# Minibinder design review: archaeal lipoate–protein ligase

The target was a lipoate–protein ligase from Archaea.

Target sequence: MTTKVETNGGRNSAMTNGGRTLLSADYKAPGGKLLRVRLRETGGRIESAKISGDFFLIPEDSLAKLEMMLEDVPLKEEELKLLVDRFFRGTSAQGLGVTPDDFVKAILAAKPGESGF

Starting binder sequence: SKTIVEYRKELARSVFRIQGGEPDPLYFRANYYIRKYETRNESKEERIEVKESYKEKSEKRLEFFDLSEENRRELEELYEEIEREIEELRQ

Structure prediction before any mutation:
């Protein structure tokens, strides 16, 4: 049968409309911050991403830049880890109370365990 | 010009070439051409919508990132190419 990937305090949902899938999750990072992820996904790739929560990234435009860099990325762990790692290593972005891995896990939490039937 | 197969190979390689935390024009162009191919049989309106989306994506990247001169030029060229394609479809 199917296996749901559970994350720390995470919840998700999926809604499919016209070949586009709306995915969302609330992920609680080990450090206590909430990351809320909302994705529009088409053909297994992120079409758009919005990430919010009670964390901060500095400088102030870092989150928008991360959201842009996520566009057209396959919704797969290996590719997300690589992209997010390179984003944080290649920019001056710093998370207050969150790590790069927290973002990867939050994004993956939006992926329902049964979404690929 | 490159085929869809060649662009898919570039996409697979370009994930490993994303460096410095800035947009990679080859990755961006490959994604655009793949998406254009995928929607080639959709309505004119749908095809224009995809092109408008990528035009907006390129514009935002030009605004938000301090791109190298080469990368900036490559994205600007793609933006102009997409604009011409939209104009042709609307005729």
């Amino acid at each position: 049968m199917t296996t749901k990937v559970e994350t720390n305090g995470g919840r998700n949902s999926a809604m499919t409309n016209g070949g586009r899938t709306l995915l969302s999750a609330d992920y609680k990072a080990p450090g206590g911050k909430l990351l809320r992820v909302r994705l529009r996904e088409t053909g297994g790739r992120i079409e758009s991403a919005k990430i919010s929560g009670d964390f901060f990234l500095i400088p102030e435009d870092s989150l928008a830049k991360l959201e842009m860099m996520l566009e057209d990325v396959p919704l797969k762990e290996e590719e997300l880890k690589l992209l997010v790692d390179r984003f944080f290593r290649g920019t001056s972005a710093q998370g207050l109370g969150v790590t790069p891995d927290d973002f990867v896990k939050a994004i993956l939490a939006a992926k329902p365990g049964e979404s690929g039937f | 010009s490159k085929t869809i197969v060649e662009y898919r190979k570039e996409l697979a390689r370009s994930v490993f070439r994303i460096q410095g935390g800035e947009p990679d024009p080859l990755y961006f162009r490959a994604n655009y051409y793949i998406r254009k191919y995928e929607t080639r049989n959709e309505s004119k309106e749908e095809r224009i919508e995809v092109k408008e989306s990528y035009k907006e994506k390129s514009e935002k990247r030009l605004e938000f990132f301090d791109l190298s001169e080469e990368n900036r030029r490559e994205l600007e060229e793609l933006y102009e190419e997409i604009e011409r394609e939209i104009e042709e479809l609307r005729q």

All structures and binding effects described here were predicted by computation, and none was measured.

## Round 1: Tyr27Arg + Arg61Lys

Tyr27Arg + Arg61Lys increased predicted affinity over the starting design and became the template. In binder helix 2, Tyr27 had hydrogen-bonded to the backbone of target Asp72, whereas arginine only grazed that loop. In helix 3, Lys61 preserved the salt bridge to target Glu71 but gave up packing and a backbone hydrogen bond with target Met68. Binder Lys57 meanwhile gained a hydrogen bond to the backbone of target Glu47. Extra positive charge may have suited this acidic patch, although neither mutation was tested alone.

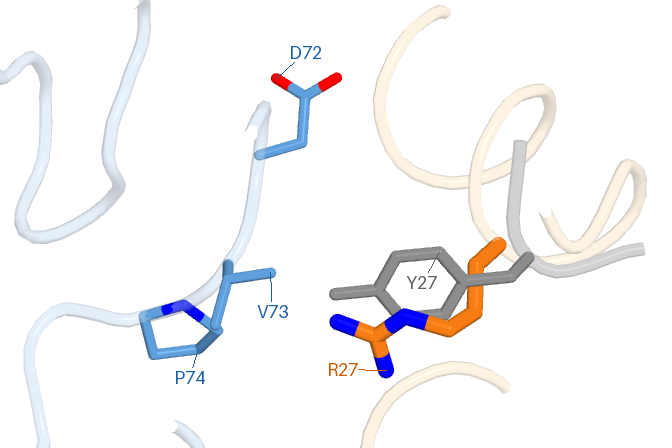
Tyr27Arg, with the old side chain in gray, the new one in orange, and target Asp72, Val73 and Pro74 in blue. In every panel, a dashed line is a polar contact in that particular model; the text goes by what most predictions agree on, which may be fewer bonds.

## Round 2: Ile34Glu + Arg35Tyr

The calculation strongly disfavored Ile34Glu + Arg35Tyr. In the template's second helix, Ile34 had brushed target Arg45, and Arg35 had sat near the like-charged target Arg20. Both mutations looked compatible with these basic neighbors, yet the variant could not be placed reliably on the target. The old contacts did not explain why.

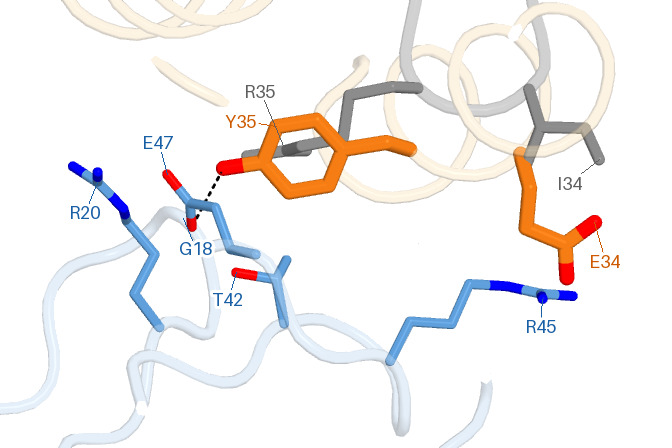
Ile34Glu + Arg35Tyr near target Arg20, Thr42, Arg45 and Glu47.

## Round 3: Arg27Glu

Predicted affinity decreased with Arg27Glu. The glutamate formed a salt bridge to target Arg86, but binder Lys57 lost its hydrogen bond to target Glu47, and binder Phe64 no longer rested against target Asp61. Reversing the charge beside the acidic target loop may have shifted the binder, costing more than the new bridge returned.

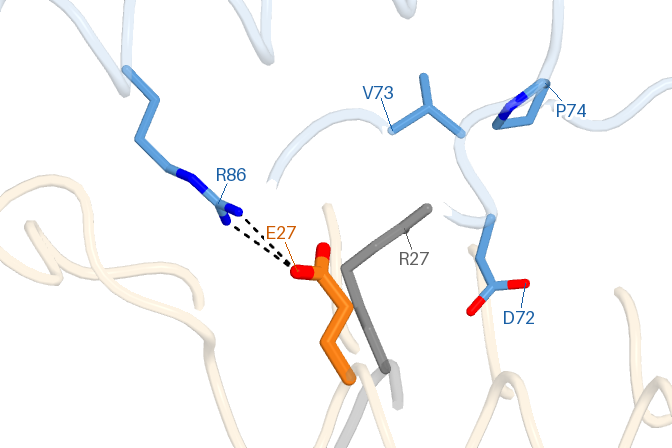
Arg27Glu with target Asp72, Val73, Pro74 and Arg86.

## Round 4: Gln19Tyr + Lys61Arg

Gln19Tyr + Lys61Arg was predicted to be harmful. Binder loop residue 19 only skimmed target Arg86, whether glutamine or tyrosine. The restored Arg61 kept the bridge to target Glu71 and recovered its hydrogen bond to the backbone of target Met68. These contacts offered no reason for the decline, which either mutation could have caused.

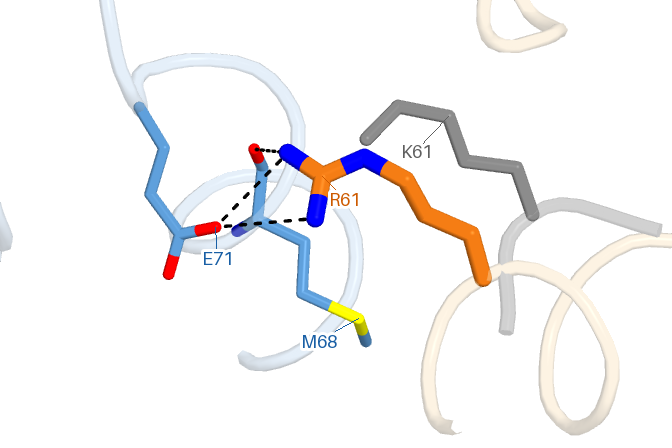
Lys61Arg beside target Met68 and Glu71.

## Round 5: Lys57Asn

Lys57Asn sharply decreased predicted affinity. From helix 3, the lysine had engaged target Glu47 through a backbone hydrogen bond, Glu71 through packing and Asp72 through a salt bridge. With asparagine, no convincing complex emerged. A short, neutral amide probably could neither span these partners nor complement their charge.

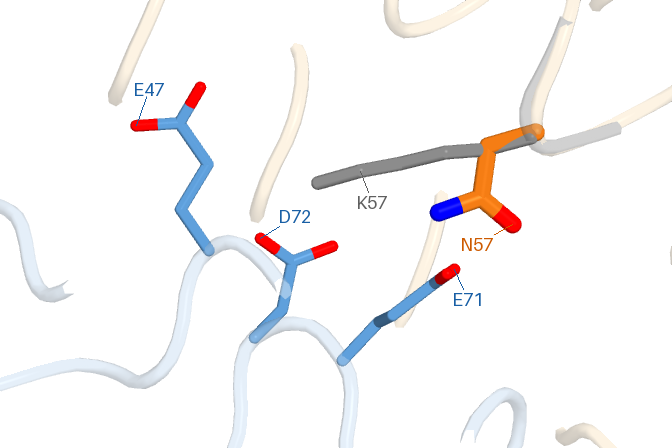
Lys57Asn, overlaid on the template's pose, with target Glu47, Glu71 and Asp72.

## Round 6: Glu22Met

Glu22Met was predicted to be very harmful. This binder loop glutamate had made only glancing contact with target Met69, yet replacing it left the binding mode uncertain. So light a contact did not account for so large an effect.

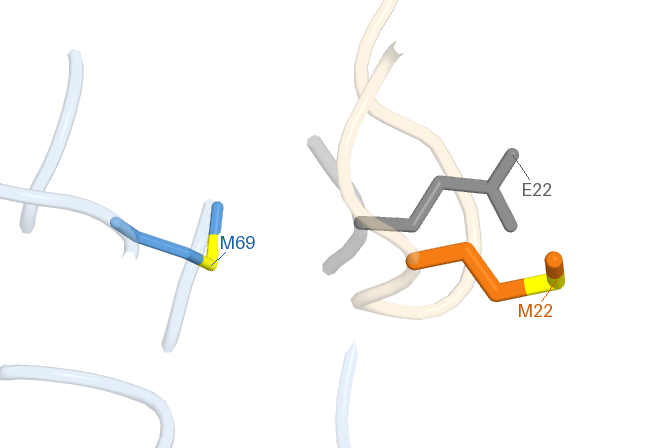
Glu22Met next to target Met69.

## Round 7: Lys60Ala

With Lys60Ala, predicted affinity decreased steeply. The helix 3 lysine had lain against target Met68, and the alanine variant had no well-defined position on the target. Lysine offers a hydrocarbon stem as well as a positive tip, and losing either could have mattered here.

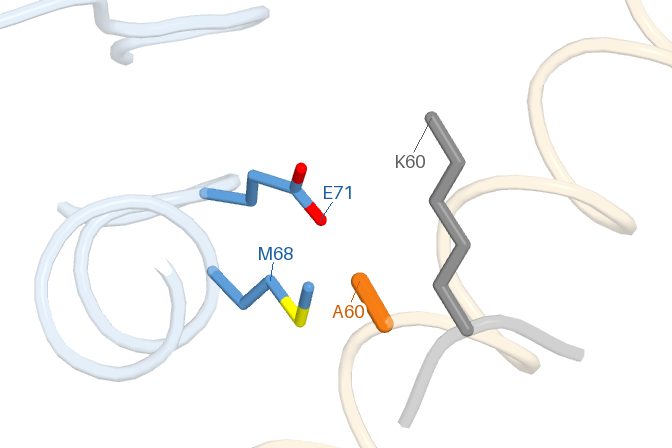
Lys60Ala, superimposed on the template's pose, with target Met68 and Glu71.

## Round 8: Gly21Leu + Asn31Phe + Tyr54Phe + Phe64Arg

Gly21Leu + Asn31Phe + Tyr54Phe + Phe64Arg was heavily disfavored by the calculation. Binder Gly21 had lightly touched the target helix around Arg86. Binder Asn31 and Tyr54 had both pressed against target Asp72, the tyrosine also hydrogen-bonding to it, while binder Phe64 had covered target Asp61 and Met68. The variant gave no trustworthy complex. Added bulk or the missing hydroxyl might have been responsible, but the effects could not be separated.

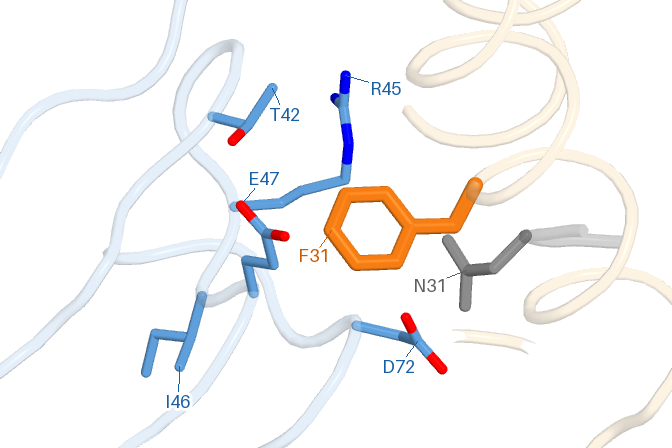
Asn31Phe among target Thr42, Arg45, Ile46, Glu47 and Asp72.

## Round 9: Glu42Met

Glu42Met was predicted to be helpful, and the variant became the template. Neither side chain made a persistent target contact from this binder loop, so the contacts left the gain unexplained. Removing a negative charge may have acted indirectly.

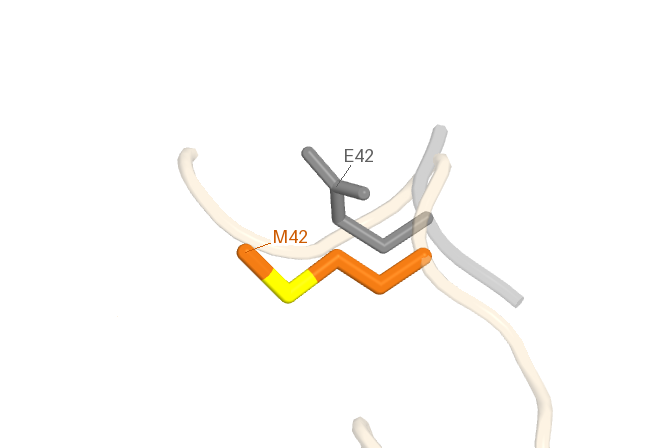
Glu42Met, with no target residue close enough to be drawn.

## Round 10: Gly21Ala + Arg27Tyr + Lys61Asp + Phe65Tyr

Gly21Ala + Arg27Tyr + Lys61Asp + Phe65Tyr greatly decreased predicted affinity. In the template, Gly21 had shared a backbone-to-backbone hydrogen bond with target Arg86, and Arg27 had skirted the target's Asp72 loop. Binder Lys61 had paired with target Glu71, while binder Phe65 had nestled against target Lys65, Met68 and Met69. The variant's placement was unresolved. Repulsion between the new aspartate and target Glu71 was one plausible cause among several.

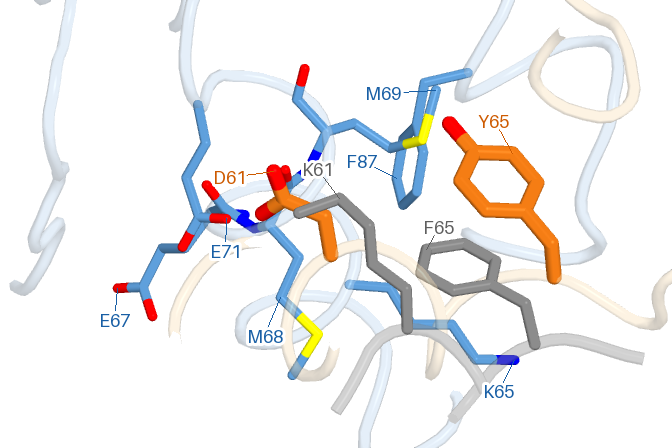
Lys61Asp + Phe65Tyr, overlaid on the template's pose, near target Lys65, Met68, Met69 and Glu71.

## Round 11: Val5Ala + Gln19Asn + Lys60Arg + Phe64Ala

The calculation favored Val5Ala + Gln19Asn + Lys60Arg + Phe64Ala, and all were carried into the template. Binder residue 5 had no lasting target contact in either form, and residue 19 lost its faint touch on target Met69 and Arg86. Arg60 exchanged packing against target Met68 for a salt bridge to target Glu71. Binder Ala64 still met target Met68 but no longer reached target Asp61 or Lys65. The new bridge may have driven the gain, though no variant isolated it.

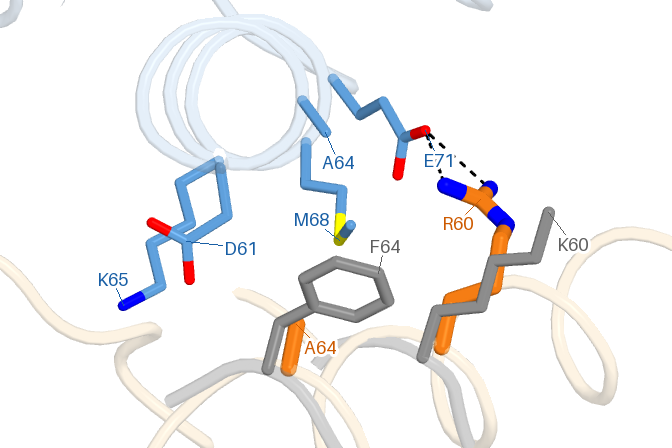
Lys60Arg + Phe64Ala with target Asp61, Ala64, Lys65, Met68 and Glu71.

## Round 12: Ile34Glu + Glu49Asp + Lys61His + Ala64Val

Ile34Glu + Glu49Asp + Lys61His + Ala64Val was predicted to be severely harmful. Binder Glu49 and Lys61 had formed salt bridges with target Arg20 and Glu71, respectively. Binder Ala64 had sat against target Met68, while Ile34 had lacked a consistent partner. No dependable arrangement was found for the variant. The shorter aspartate and mostly neutral histidine may have broken both bridges, although Ile34Glu had also featured in the large decline of round 2.

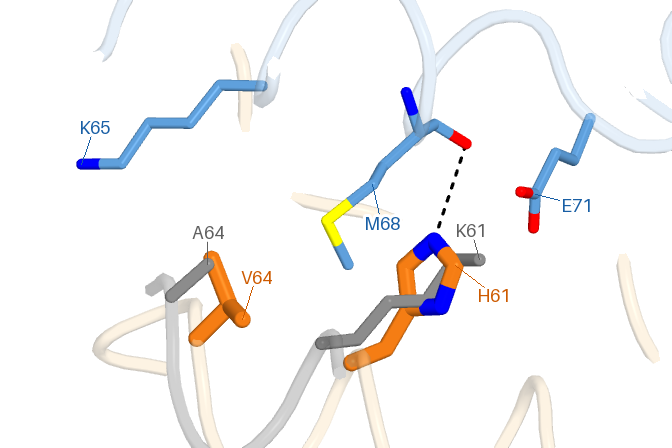
Lys61His + Ala64Val near target Lys65, Met68 and Glu71.

## Round 13: Glu38Lys + Glu49Asp

Glu38Lys + Glu49Asp decreased predicted affinity. Binder Glu38 in helix 2 had bridged to target Arg45, and Glu49 in helix 3 to target Arg20. Neither replacement held a target contact, presumably because lysine had the opposite charge and aspartate too little reach. Binder Arg35 gained a salt bridge to target Glu47, but binder Arg27 ended up near the similarly charged target Arg45.

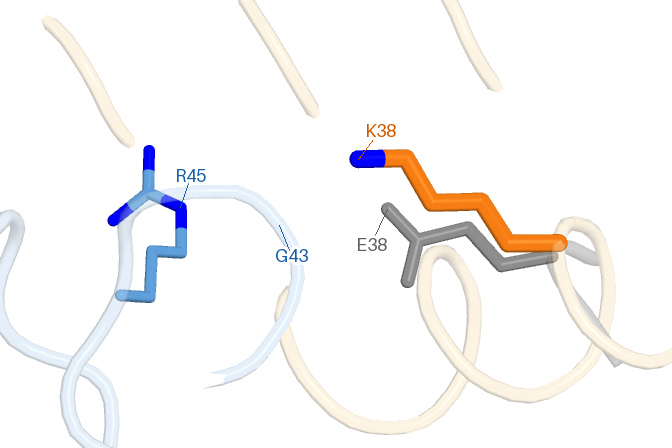
Glu38Lys with target Gly43 and Arg45.

## Round 14: Tyr54Phe + Lys57Arg

Tyr54Phe + Lys57Arg was strongly disfavored by the calculation. Without its hydroxyl, binder residue 54 lost both its hydrogen bond and its packing with target Asp72. Arg57 retained the contacts with target Glu71 and Asp72 but not the hydrogen bond to the Glu47 backbone. New hydrogen bonds from binder Arg27 and Asn31 to target Asp72 did not compensate, suggesting that this site depended on precise geometry as well as charge.

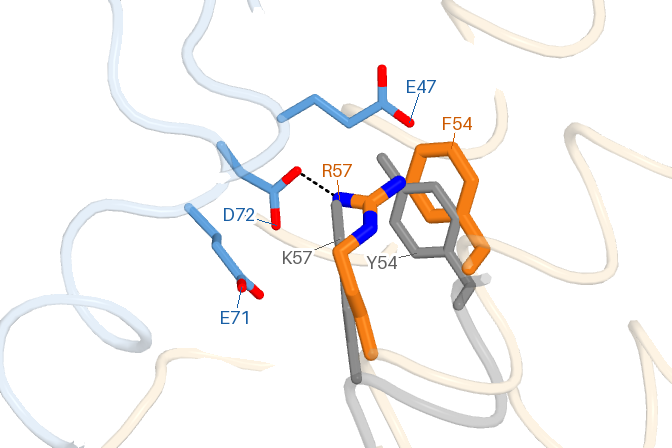
Tyr54Phe + Lys57Arg beside target Glu47, Glu71 and Asp72.

## Round 15: Arg27Tyr + Lys57Ser

Arg27Tyr + Lys57Ser brought a large decrease in predicted affinity. Tyr27 regained its hydrogen bond to the backbone of target Asp72, but Ser57 offered only a hydrogen bond to target Glu71 in place of the lysine's network. Binder Val15 and Ile18 also lost their packing against target Leu82 and Arg86, respectively. Given round 5, losing the lysine was the likelier cause.

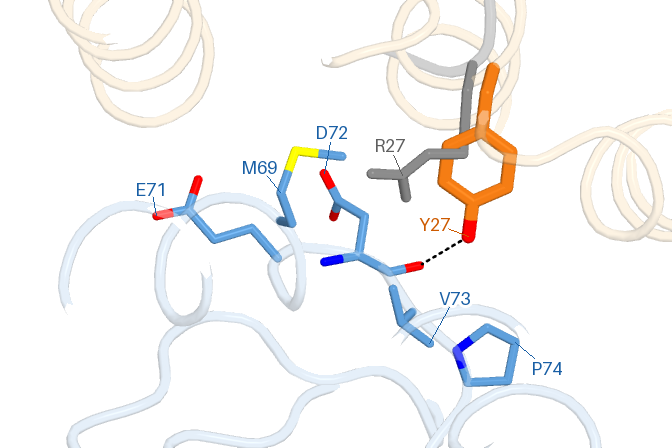
Arg27Tyr with target Met69, Glu71, Asp72, Val73 and Pro74.

## Round 16: Gly20Phe + Arg60Ile

Gly20Phe + Arg60Ile was predicted to be highly harmful. Binder Gly20 had lain at the edge of target Arg86, Phe87 and Gly90, and binder Arg60 had bridged to target Glu71. The variant yielded no credible bound structure. Isoleucine could not supply that bridge, and phenylalanine may have crowded the target helix or strained the binder loop.

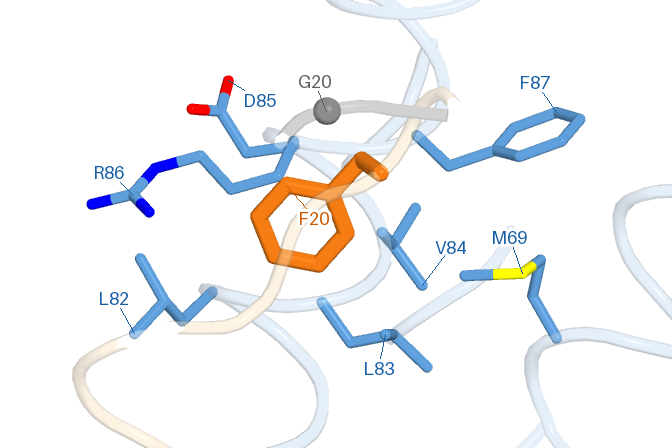
Gly20Phe, superimposed on the template's pose, near target Met69, Leu82, Leu83, Arg86 and Phe87.

## The final design

The best design came from round 11 and carried Val5Ala + Gln19Asn + Tyr27Arg + Glu42Met + Lys60Arg + Arg61Lys + Phe64Ala. Its predicted affinity was far above that of the starting design, and its interface was modelled with confidence.

Final binder sequence: SKTIAEYRKELARSVFRINGGEPDPLRFRANYYIRKYETRNMSKEERIEVKESYKEKSERKLEAFDLSEENRRELEELYEEIEREIEELRQ

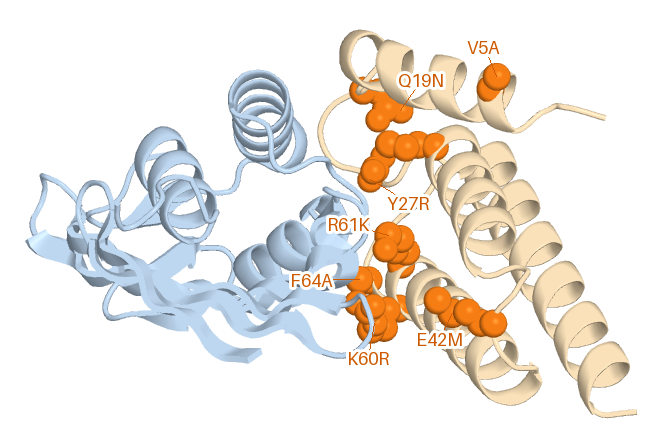
The final complex, with the target in pale blue, the binder in pale orange and side chains that differ from the start as orange spheres.

## What the target wanted from a binder

The predictions favored positive charge and hydrogen-bond donors around target Glu71 and Asp72. Binder Lys57 had the clearest support, since every variant replacing it fared much worse. Binder Arg60 and Lys61 paired with target Glu71, while binder Tyr54 hydrogen-bonded to target Asp72 and binder Asn31 packed against it. Long basic side chains suited position 60, and arginine was preferred to glutamate at 27. Facing target Arg45 and Arg20, the calculation favored glutamates at binder positions 38 and 49, although neither was tested alone.

Nonpolar side chains completed the modelled interface. Binder Val15 and Ile18 lay against target Leu82, Leu83 and Arg86, with Ile18 adding a backbone hydrogen bond, and binder Pro23, Ala64 and Phe65 covered target Met68 and Met69. Position 64 did not require an aromatic ring.

The predictions argued against shortening binder residues 57 or 60, and against methionine in place of Glu22. Enlarging binder Gly20 or Gly21, introducing glutamate at 34, dropping the Tyr54 hydroxyl and removing the positive charge at 61 were also disfavored, but were only tried alongside other mutations.